Minibinder design against a Panagrolaimus protein-lysine N-methyltransferase

This site on a Panagrolaimus protein-lysine N-methyltransferase mixes greasy side chains with charged and polar ones, spread over helices and loops. A binder must cover the greasy patches while replacing the water it strips from the polar groups. All structures and outcomes here are computer predictions, untested in the laboratory.

Target: MSVDSDEEYQLSDEAKKALAEFYAEQQKAEASNEITENWQLSQFWYTDDTSIRLAKECIAACLQGAEENEIRRIACVSCPSVMEKLLQCEEVISGRIIPFLFEYDMRFAAKYGERFSFFDYNNQDMIDPKLIASFNLVIADPPFLSDECQLKTAVFVRRLLRQNGNTKLILCTGATMETMAEKAFNARPTVFKPEHRNKLQNLFLSYTNYGEFLTSE

Starting 88-residue binder: SNSLKRIYTDEQIIHLVQLAKVLEIMEKYGATSKDLKALVKNLPLDDEDFAEFLQEMVEELGTIEKVIEEIKAIIQKYYNKMKAQDNQ

Co-folded model of the target and the binder:
């Protein structure tokens, strides 16, 4: 039986809103040079609560076992929203923790200056040698869910982490990536689920190499 | 094309709009065709026929640029339909 023509189909208010907003956003994007959190390479806007929660955990996990005056380093790989919240934390403002952002989007270079390094998972030879093996904690949100992107991001994470230590990893990536997280990152899921605003997003979990989060909500 | 002849539901139109936004960002950030396939395969869609349709489109078109162009053509068709309905 043939399907009736689209002339019987009335667009809902929700569909009309989505269509109108699409073109309105494209017009604004043509006029603006400012960096926004709305469109990151993860393609998923973390809620503010998620970004704050992850930043708190990064701080706690990074400082676990640290000497009283020890300065520690956090690498944010492809997660600028966490970097943004880290910069607001007391431990970072005081200089106790020094965060760095590794990201493809060069617009962040102007924003973060010396705390920024370009990261392309396909071309990792651009790493500043001073940053190799210099981080106590890495938080990574690999930009894409392909096996290649995940594996190559894992290689990059290992190059950043200090050798022979109490080093920690937080991985935020697709819920379907549990085997990859364990195999490539030595990370297992936690009960904390990163939340995104965009309904058409891959479902995410958080994974760590150190068990459940040290912090509470 | 066949994608332009297909009739889409409200939910599918909303998904196509969101997918177009995501794909443009992925292209800007150097995503490969493997990255595109992984995204579409892992979309949390309840509509199995629509999910299969998107995967087939990606396979047939092969590049993120061609997929973006096709999805935007569908979006334009429904935007024009919305404009016509609002003028009535």
């Amino acid at each position: 039986m043939s399907v009736d023509s689209d002339e019987e189909y009335q667009l809902s208010d929700e569909a009309k809103k989505a269509l109108a907003e699409f073109y309105a956003e494209q017009q604004k994007a043509e006029a603006s040079n400012e960096i926004t959190e709305n469109w990151q390479l993860s393609q998923f806007w973390y809620t503010d609560d998620t970004s704050i929660r992850l930043a708190k955990e990064c701080i706690a996990a990074c400082l676990q076992g640290a000497e009283e005056n020890e300065i520690r380093r956090i690498a944010c790989v492809s997660c600028p929203s966490v970097m943004e919240k880290l910069l607001q934390c007391e431990e970072v403002i005081s200089g106790r923790i020094i965060p760095f952002l590794f990201e493809y989007d060069m617009r962040f270079a102007a924003k973060y200056g010396e705390r920024f390094s370009f990261f392309d998972y396909n071309n990792q030879d651009m790493i500043d040698p001073k940053l190799i093996a210099s981080f106590n904690l890495v938080i990574a949100d690999p930009p894409f869910l392909s096996d290649e992107c995940q594996l190559k991001t894992a290689v990059f994470v290992r190059r950043l982490l200090r050798q022979n230590g109490n080093t920690k990893l937080i991985l935020c990536t697709g819920a379907t990536m549990e085997t990859m997280a364990e195999k490539a990152f030595n990370a297992r899921p936690t009960v904390f689920k990163p939340e995104h605003r965009n309904k058409l997003q891959n479902l995410f979990l958080s994974y760590t190499n150190y068990g459940e989060f040290l912090t509470s909500e | 094309s066949n994608s332009l002849k297909r009739i889409y539901t409200d939910e599918q139109i909303i998904h196509l709009v969101q997918l177009a936004k995501v794909l443009e960002i992925m292209e800007k950030y150097g995503a490969t065709s493997k990255d595109l396939k992984a995204l579409v395969k892992n979309l949390p869609l309840d509509d199995e026929d629509f999910a299969e349709f998107l995967q087939e489109m990606v396979e047939e078109l092969g590049t993120i640029e061609k997929v973006i162009e096709e999805i935007k053509a569908i979006i334009q068709k429904y935007y024009n339909k919305m404009k016509a309905q609002d003028n009535q």

Each candidate adds mutations to the template, the best design so far, and is compared with it.

1. Does D35Q + K72M + M82D improve recognition of the target? No, predicted recognition worsens sharply, and no reliable pose emerges. In the template, Asp35 hydrogen-bonds to target Tyr121 and Ser146, Lys72 rests on target Phe22, and Met82 lies against target Leu11, Lys16 and Leu19. A carboxylate beside leucines is plausibly costly, but any of the three mutations could be responsible.

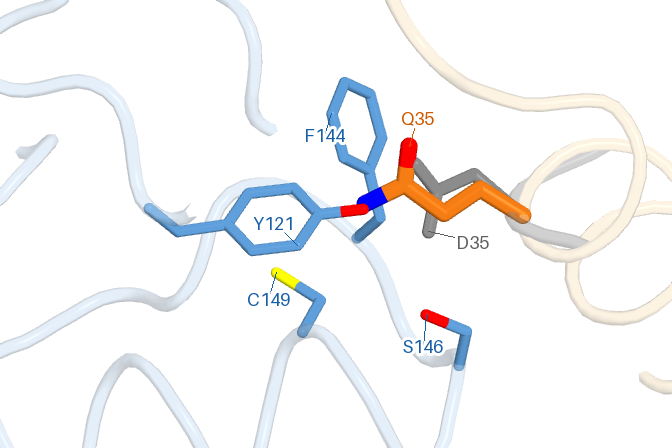
D35Q on the template's pose near target Tyr121, Phe144 and Ser146, with the old side chain gray, the new orange and the target blue. Dashes in these pictures mark polar contacts in a single prediction; the text goes by what most predictions agree on, which may be fewer bonds.

2. Would I14H + K21F + N42G strengthen the binder's grip? No, the modelled grip is far weaker, with no dependable placement. The candidate gives up Ile14's packing on target Glu14 and Ala15, Lys21's salt bridge to target Glu25, and Asn42's hydrogen bond to target Thr176. Glycine may also loosen the binder's second helix.

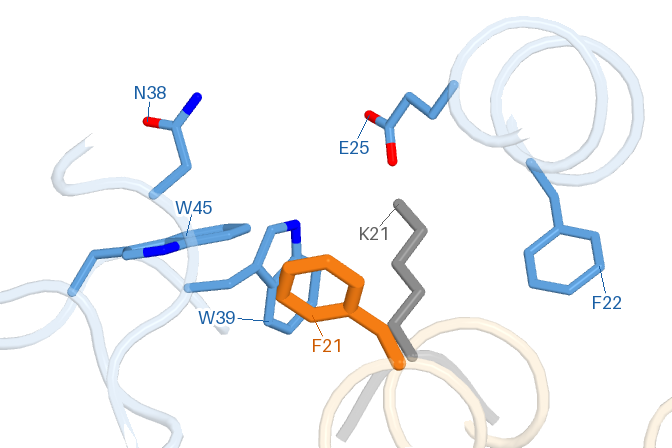
K21F on the template's pose near target Phe22 and Glu25.

3. We need a binder at least as good as the template: does Y29R clear that bar? Yes, and it is predicted to surpass it. Tyr29 touches target Tyr104 and hydrogen-bonds to Asp105; Arg29 keeps the Tyr104 contact and forms a salt bridge with target Glu103. A long, positive side chain apparently suits this acidic patch, outweighing two polar contacts lost elsewhere. This becomes the template.

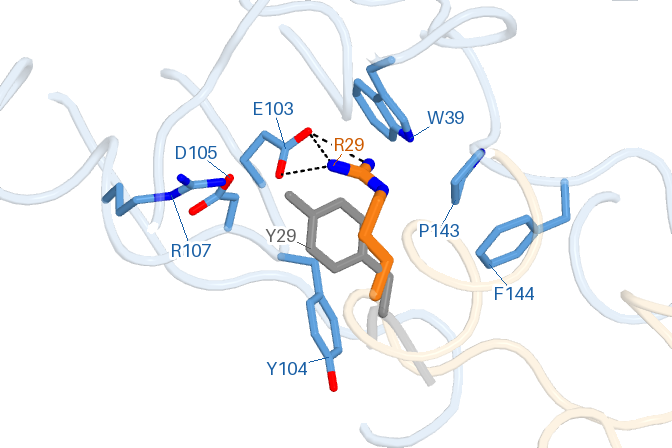
Y29R with target Glu103, Tyr104 and Asp105.

4. So if we introduce Y79V, does binding go down? Yes, predicted binding drops steeply. Valine still touches target Leu19 and Tyr23, as tyrosine does, but binder Ile75 and Gln76 lose contacts with Tyr23, and Lys72 loses its hydrogen bond to target Gln26. The large ring probably seats the fourth helix in a way that small, branched valine cannot.

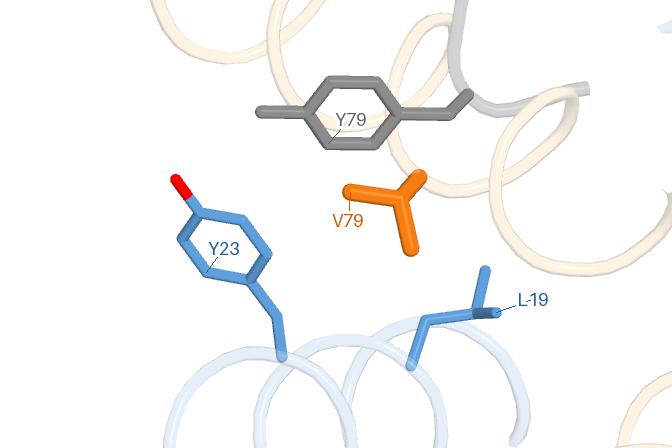
Y79V with target Leu19 and Tyr23.

5. True or false: with V22A + D35N + K72S, the binder holds the target less well? True, much less well in the prediction. The pose shifts, and Asn35 bonds to target Thr176 instead of Tyr121 and Ser146. Ser72 lacks lysine's contacts with target Phe22 and Gln26, while Ala22 newly touches target Leu203. Binder Arg29 trades target Glu103 for Asp141, so fresh contacts need not mean a better fit.

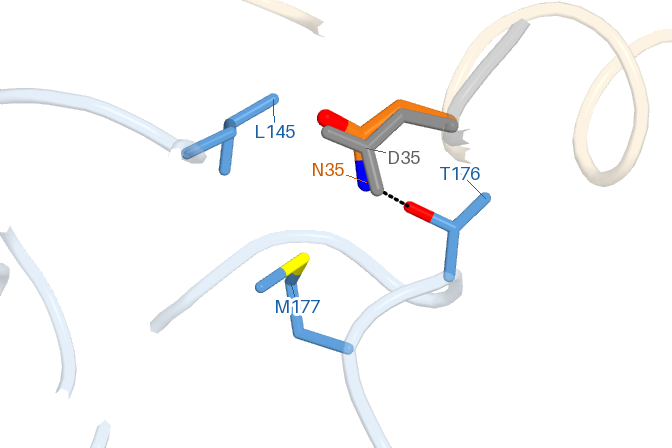
D35N near target Leu145 and Thr176, with the old binder laid onto the new pose.

6. What does I25V + M26L + Y78D do to binding? It greatly weakens computed binding. Val25 gains a contact with target Phe44, and Leu26 keeps methionine's contact with target Phe144. Tyr78 rests on target Leu19, which Asp78 only grazes, and binder Asp86 loses its salt bridge to target Lys16. Charge replacing a ring beside leucine is the likeliest cause, though it is not tested alone.

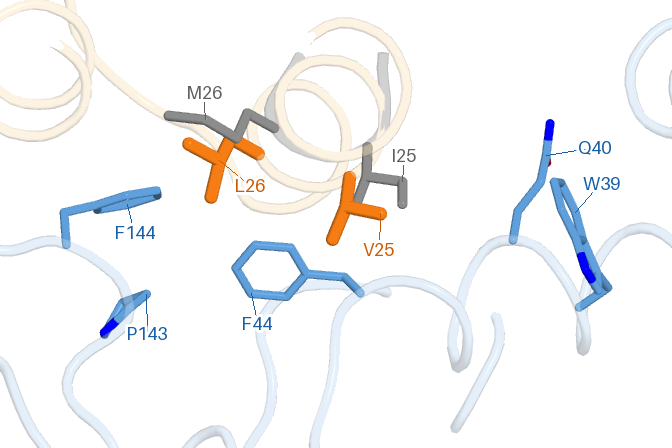
I25V + M26L with target Phe44 and Phe144.

7. Does E24L + A31L + Q88R improve recognition? No, predicted recognition worsens. Leu24 exchanges glutamate's hydrogen bond to target Gln26 for packing on Phe22, Leu31 touches target Phe144 as alanine does, and position 88 has no lasting contact either way. Binder Lys72 also lets go of Gln26, but other contacts appear, leaving the cause unclear.

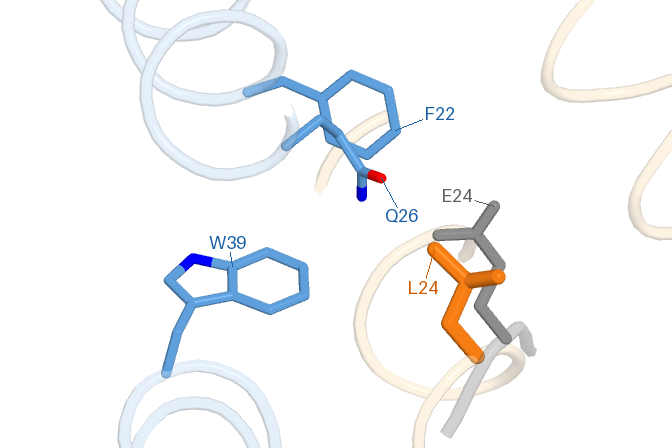
E24L with target Phe22 and Gln26.

8. Would R29Y + D35H + Q76M strengthen the grip? No, the predicted grip weakens greatly, and the pose is uncertain. The candidate gives up Arg29's salt bridge to target Glu103, alters Asp35's hydrogen-bonding group, and removes the amide with which Gln76 bonds to target Tyr23. Returning to tyrosine undoes an earlier gain, but the three effects cannot be separated.

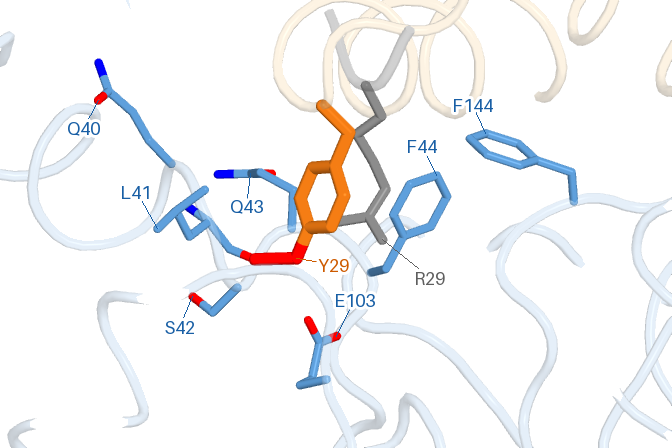
R29Y with target Gln43, Glu103 and Phe144.

9. Does Y8I + K72Y + Q85R at least match the template? No, it is predicted to fall far short, without a trustworthy pose. In the template, Tyr8 has no regular target contact, Lys72 reaches target Phe22 and Gln26, and Gln85 bonds to the backbone of target Tyr9 and Leu11. A rigid ring at 72 might fit poorly, or Arg85 might repel target Lys16.

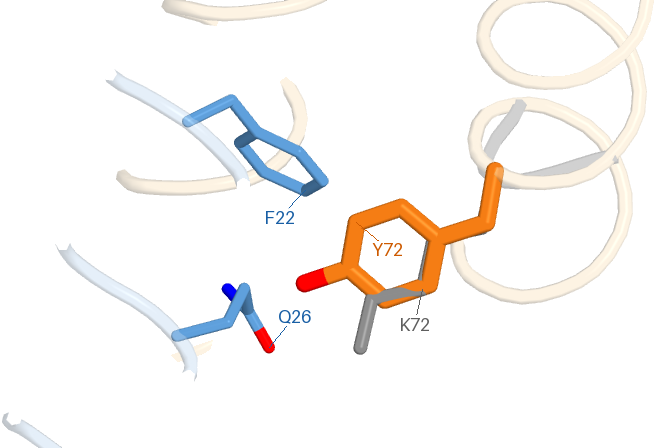
K72Y on the template's pose near target Phe22 and Gln26.

10. If we introduce Q76P, does binding go down? Yes, modelled binding falls a long way. Gln76 makes side-chain and backbone hydrogen bonds with target Tyr23, which proline hardly reaches. Proline also lacks the backbone NH that a helix relies on, so distortion probably adds to the loss.

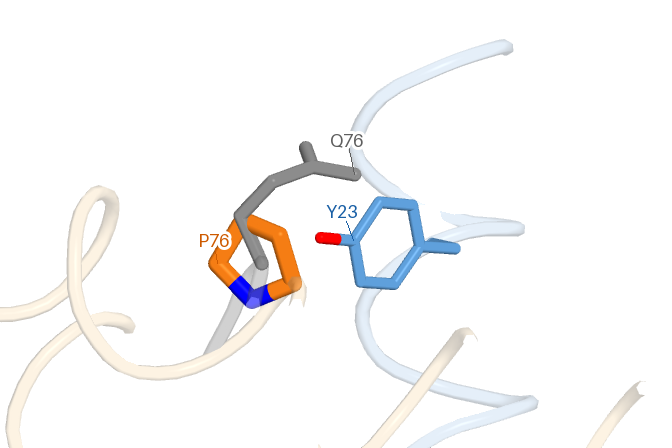
Q76P with target Tyr23.

11. True or false: with V22L + K28A + A31P, the binder holds the target less well? False; it is predicted to bind better. Leu22 reaches target Gln201, where valine has no steady partner. Ala28, like lysine, only brushes the target, but removes a positive charge near target Arg107. Pro31 keeps alanine's contact with target Phe144 and, sitting in a loop, may stiffen a turn. Binder Arg29 gains packing on target Pro143 and Phe144, while Lys34 loses its salt bridge to target Glu148. The three mutations share the credit and enter the template.

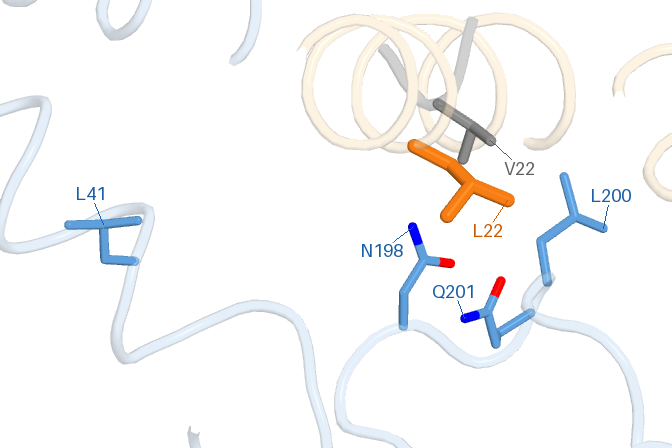
V22L with target Leu200 and Gln201.

12. What does E24M + K83L + Q85E do to binding? It strengthens predicted binding. Met24 trades the hydrogen bond to target Gln26 for packing on Phe22, and position 83 stays clear of the target. Glu85 still touches target Gln10, moves its backbone partner from Tyr9 to Leu11, and adds a salt bridge to Lys16. That charge pairing plausibly helps, especially as a similar trade at 24 accompanies a loss in candidate 7. All three join the template.

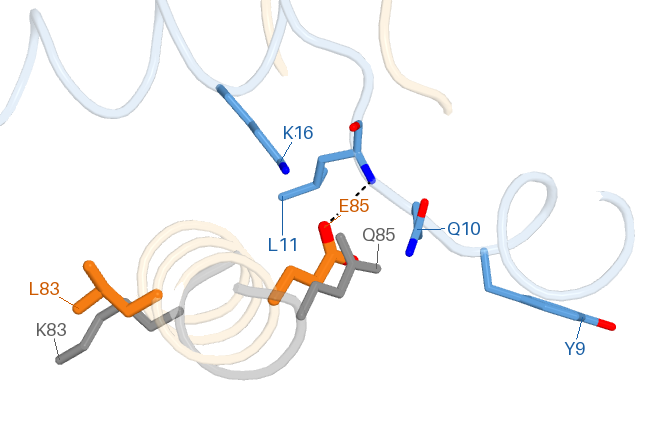
Q85E + K83L with target Gln10, Leu11 and Lys16.

13. Does L22P + L39R + K81S improve recognition? No, computed recognition is far worse, with no settled pose. In the template, Leu22 touches target Gln201, Leu39 makes a backbone hydrogen bond with target Asn202, and Lys81 lies along target Tyr9 and Leu11. Proline may kink the first helix, and serine lacks lysine's reach.

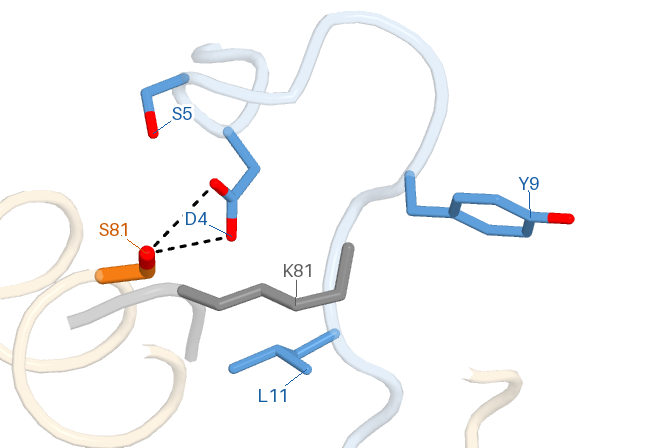
K81S with target Tyr9 and Leu11.

14. Would V17A + Q18R + L43F strengthen the grip? No, the predicted grip weakens. Ala17 scarcely meets target Ala18 and Phe22, which valine covers. Arg18 still touches target Leu200 but bonds to Lys199's backbone instead of Asn198. Phe43 loses leucine's close contact with Leu200, as do binder His15 and Leu19, suggesting that this hydrophobic cluster depends on shape more than bulk.

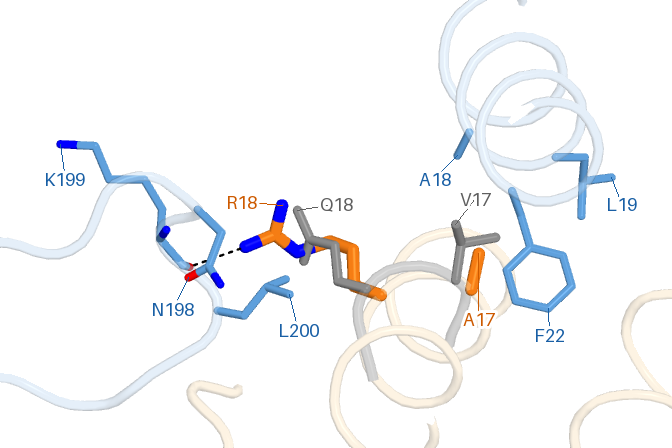
Q18R + V17A with target Phe22, Lys199 and Leu200.

15. Does A20G + A28I + D86S keep up with the template? No, it falls well short in the prediction. Gly20 loses most of alanine's contact with target Phe22, Ile28 remains at the fringe, and Ser86 drops aspartate's salt bridge to target Lys16. Binder Leu19 and Leu22 also lose target contacts, perhaps because glycine loosens their helix.

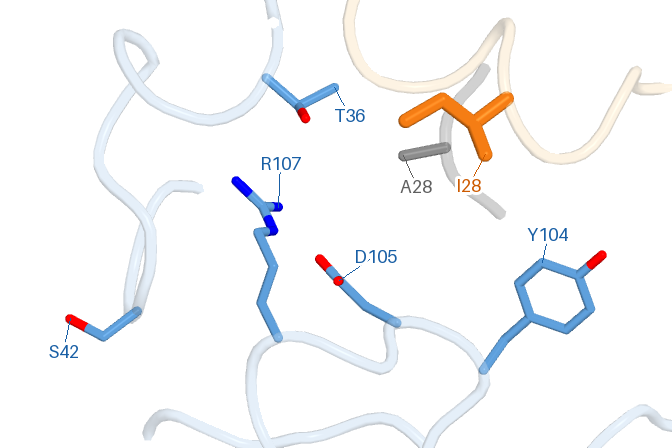
A28I with target Tyr104, Asp105 and Arg107.

16. So if we introduce D35H, does binding go down? Yes, predicted binding drops sharply, leaving no credible pose. Asp35 hydrogen-bonds to target Tyr121 and Ser146 while resting against Phe144. Glutamine and asparagine also appear in much poorer candidates, though alongside other mutations, so a compact, negative acceptor seems to suit these two hydroxyls.

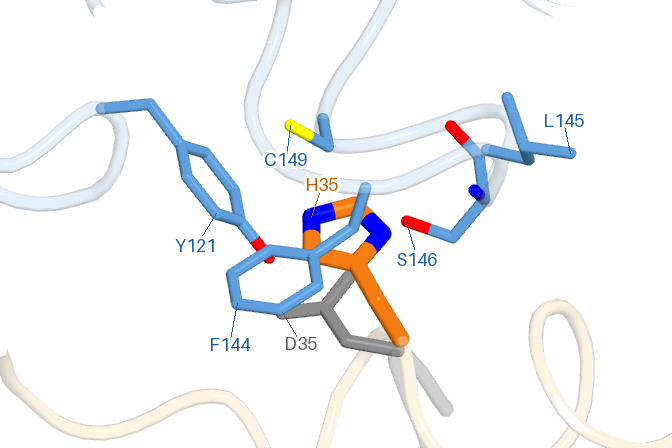
D35H on the template's pose near target Tyr121, Phe144 and Ser146.

The best design is candidate 12, carrying V22L + E24M + K28A + Y29R + A31P + K83L + Q85E. It has a confidently modelled interface and is predicted to bind far better than the start.

Final binder: SNSLKRIYTDEQIIHLVQLAKLLMIMEARGPTSKDLKALVKNLPLDDEDFAEFLQEMVEELGTIEKVIEEIKAIIQKYYNKMLAEDNQ

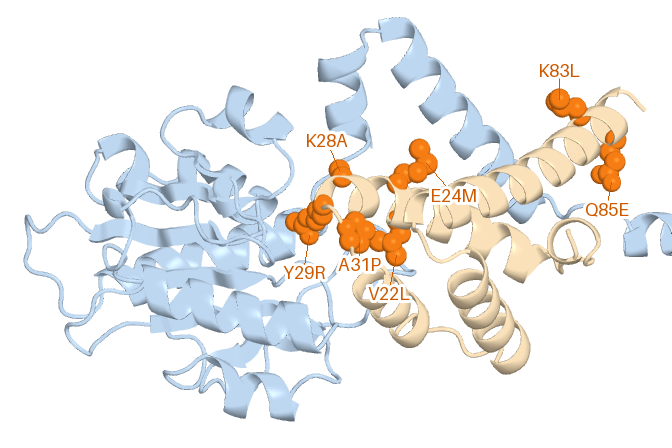
The final complex, with the target pale blue, the binder pale orange and side chains that differ from the start as orange spheres.

The predictions favor hydrophobic cover at three places on the target. Its helix bearing Leu19, Phe22 and Tyr23 takes binder Val17, Ala20, Met24, Ile75, Tyr78, Tyr79 and Met82. Its Leu200 sits among binder Leu19, Leu43 and Leu45, and its Phe144 meets binder Met26 and Pro31.

Single mutations give the firmest guidance: arginine at binder position 29 for target Glu103, aspartate at 35 for target Tyr121 and Ser146, and glutamine at 76 and a large ring at 79 for target Tyr23. Combined mutations more tentatively favor acids at 85 and 86 for target Lys16, leucine at 22 and alanine at 28. The predictions argue against proline or glycine within helices, charge facing the target's leucines, and shrinking side chains that already fit.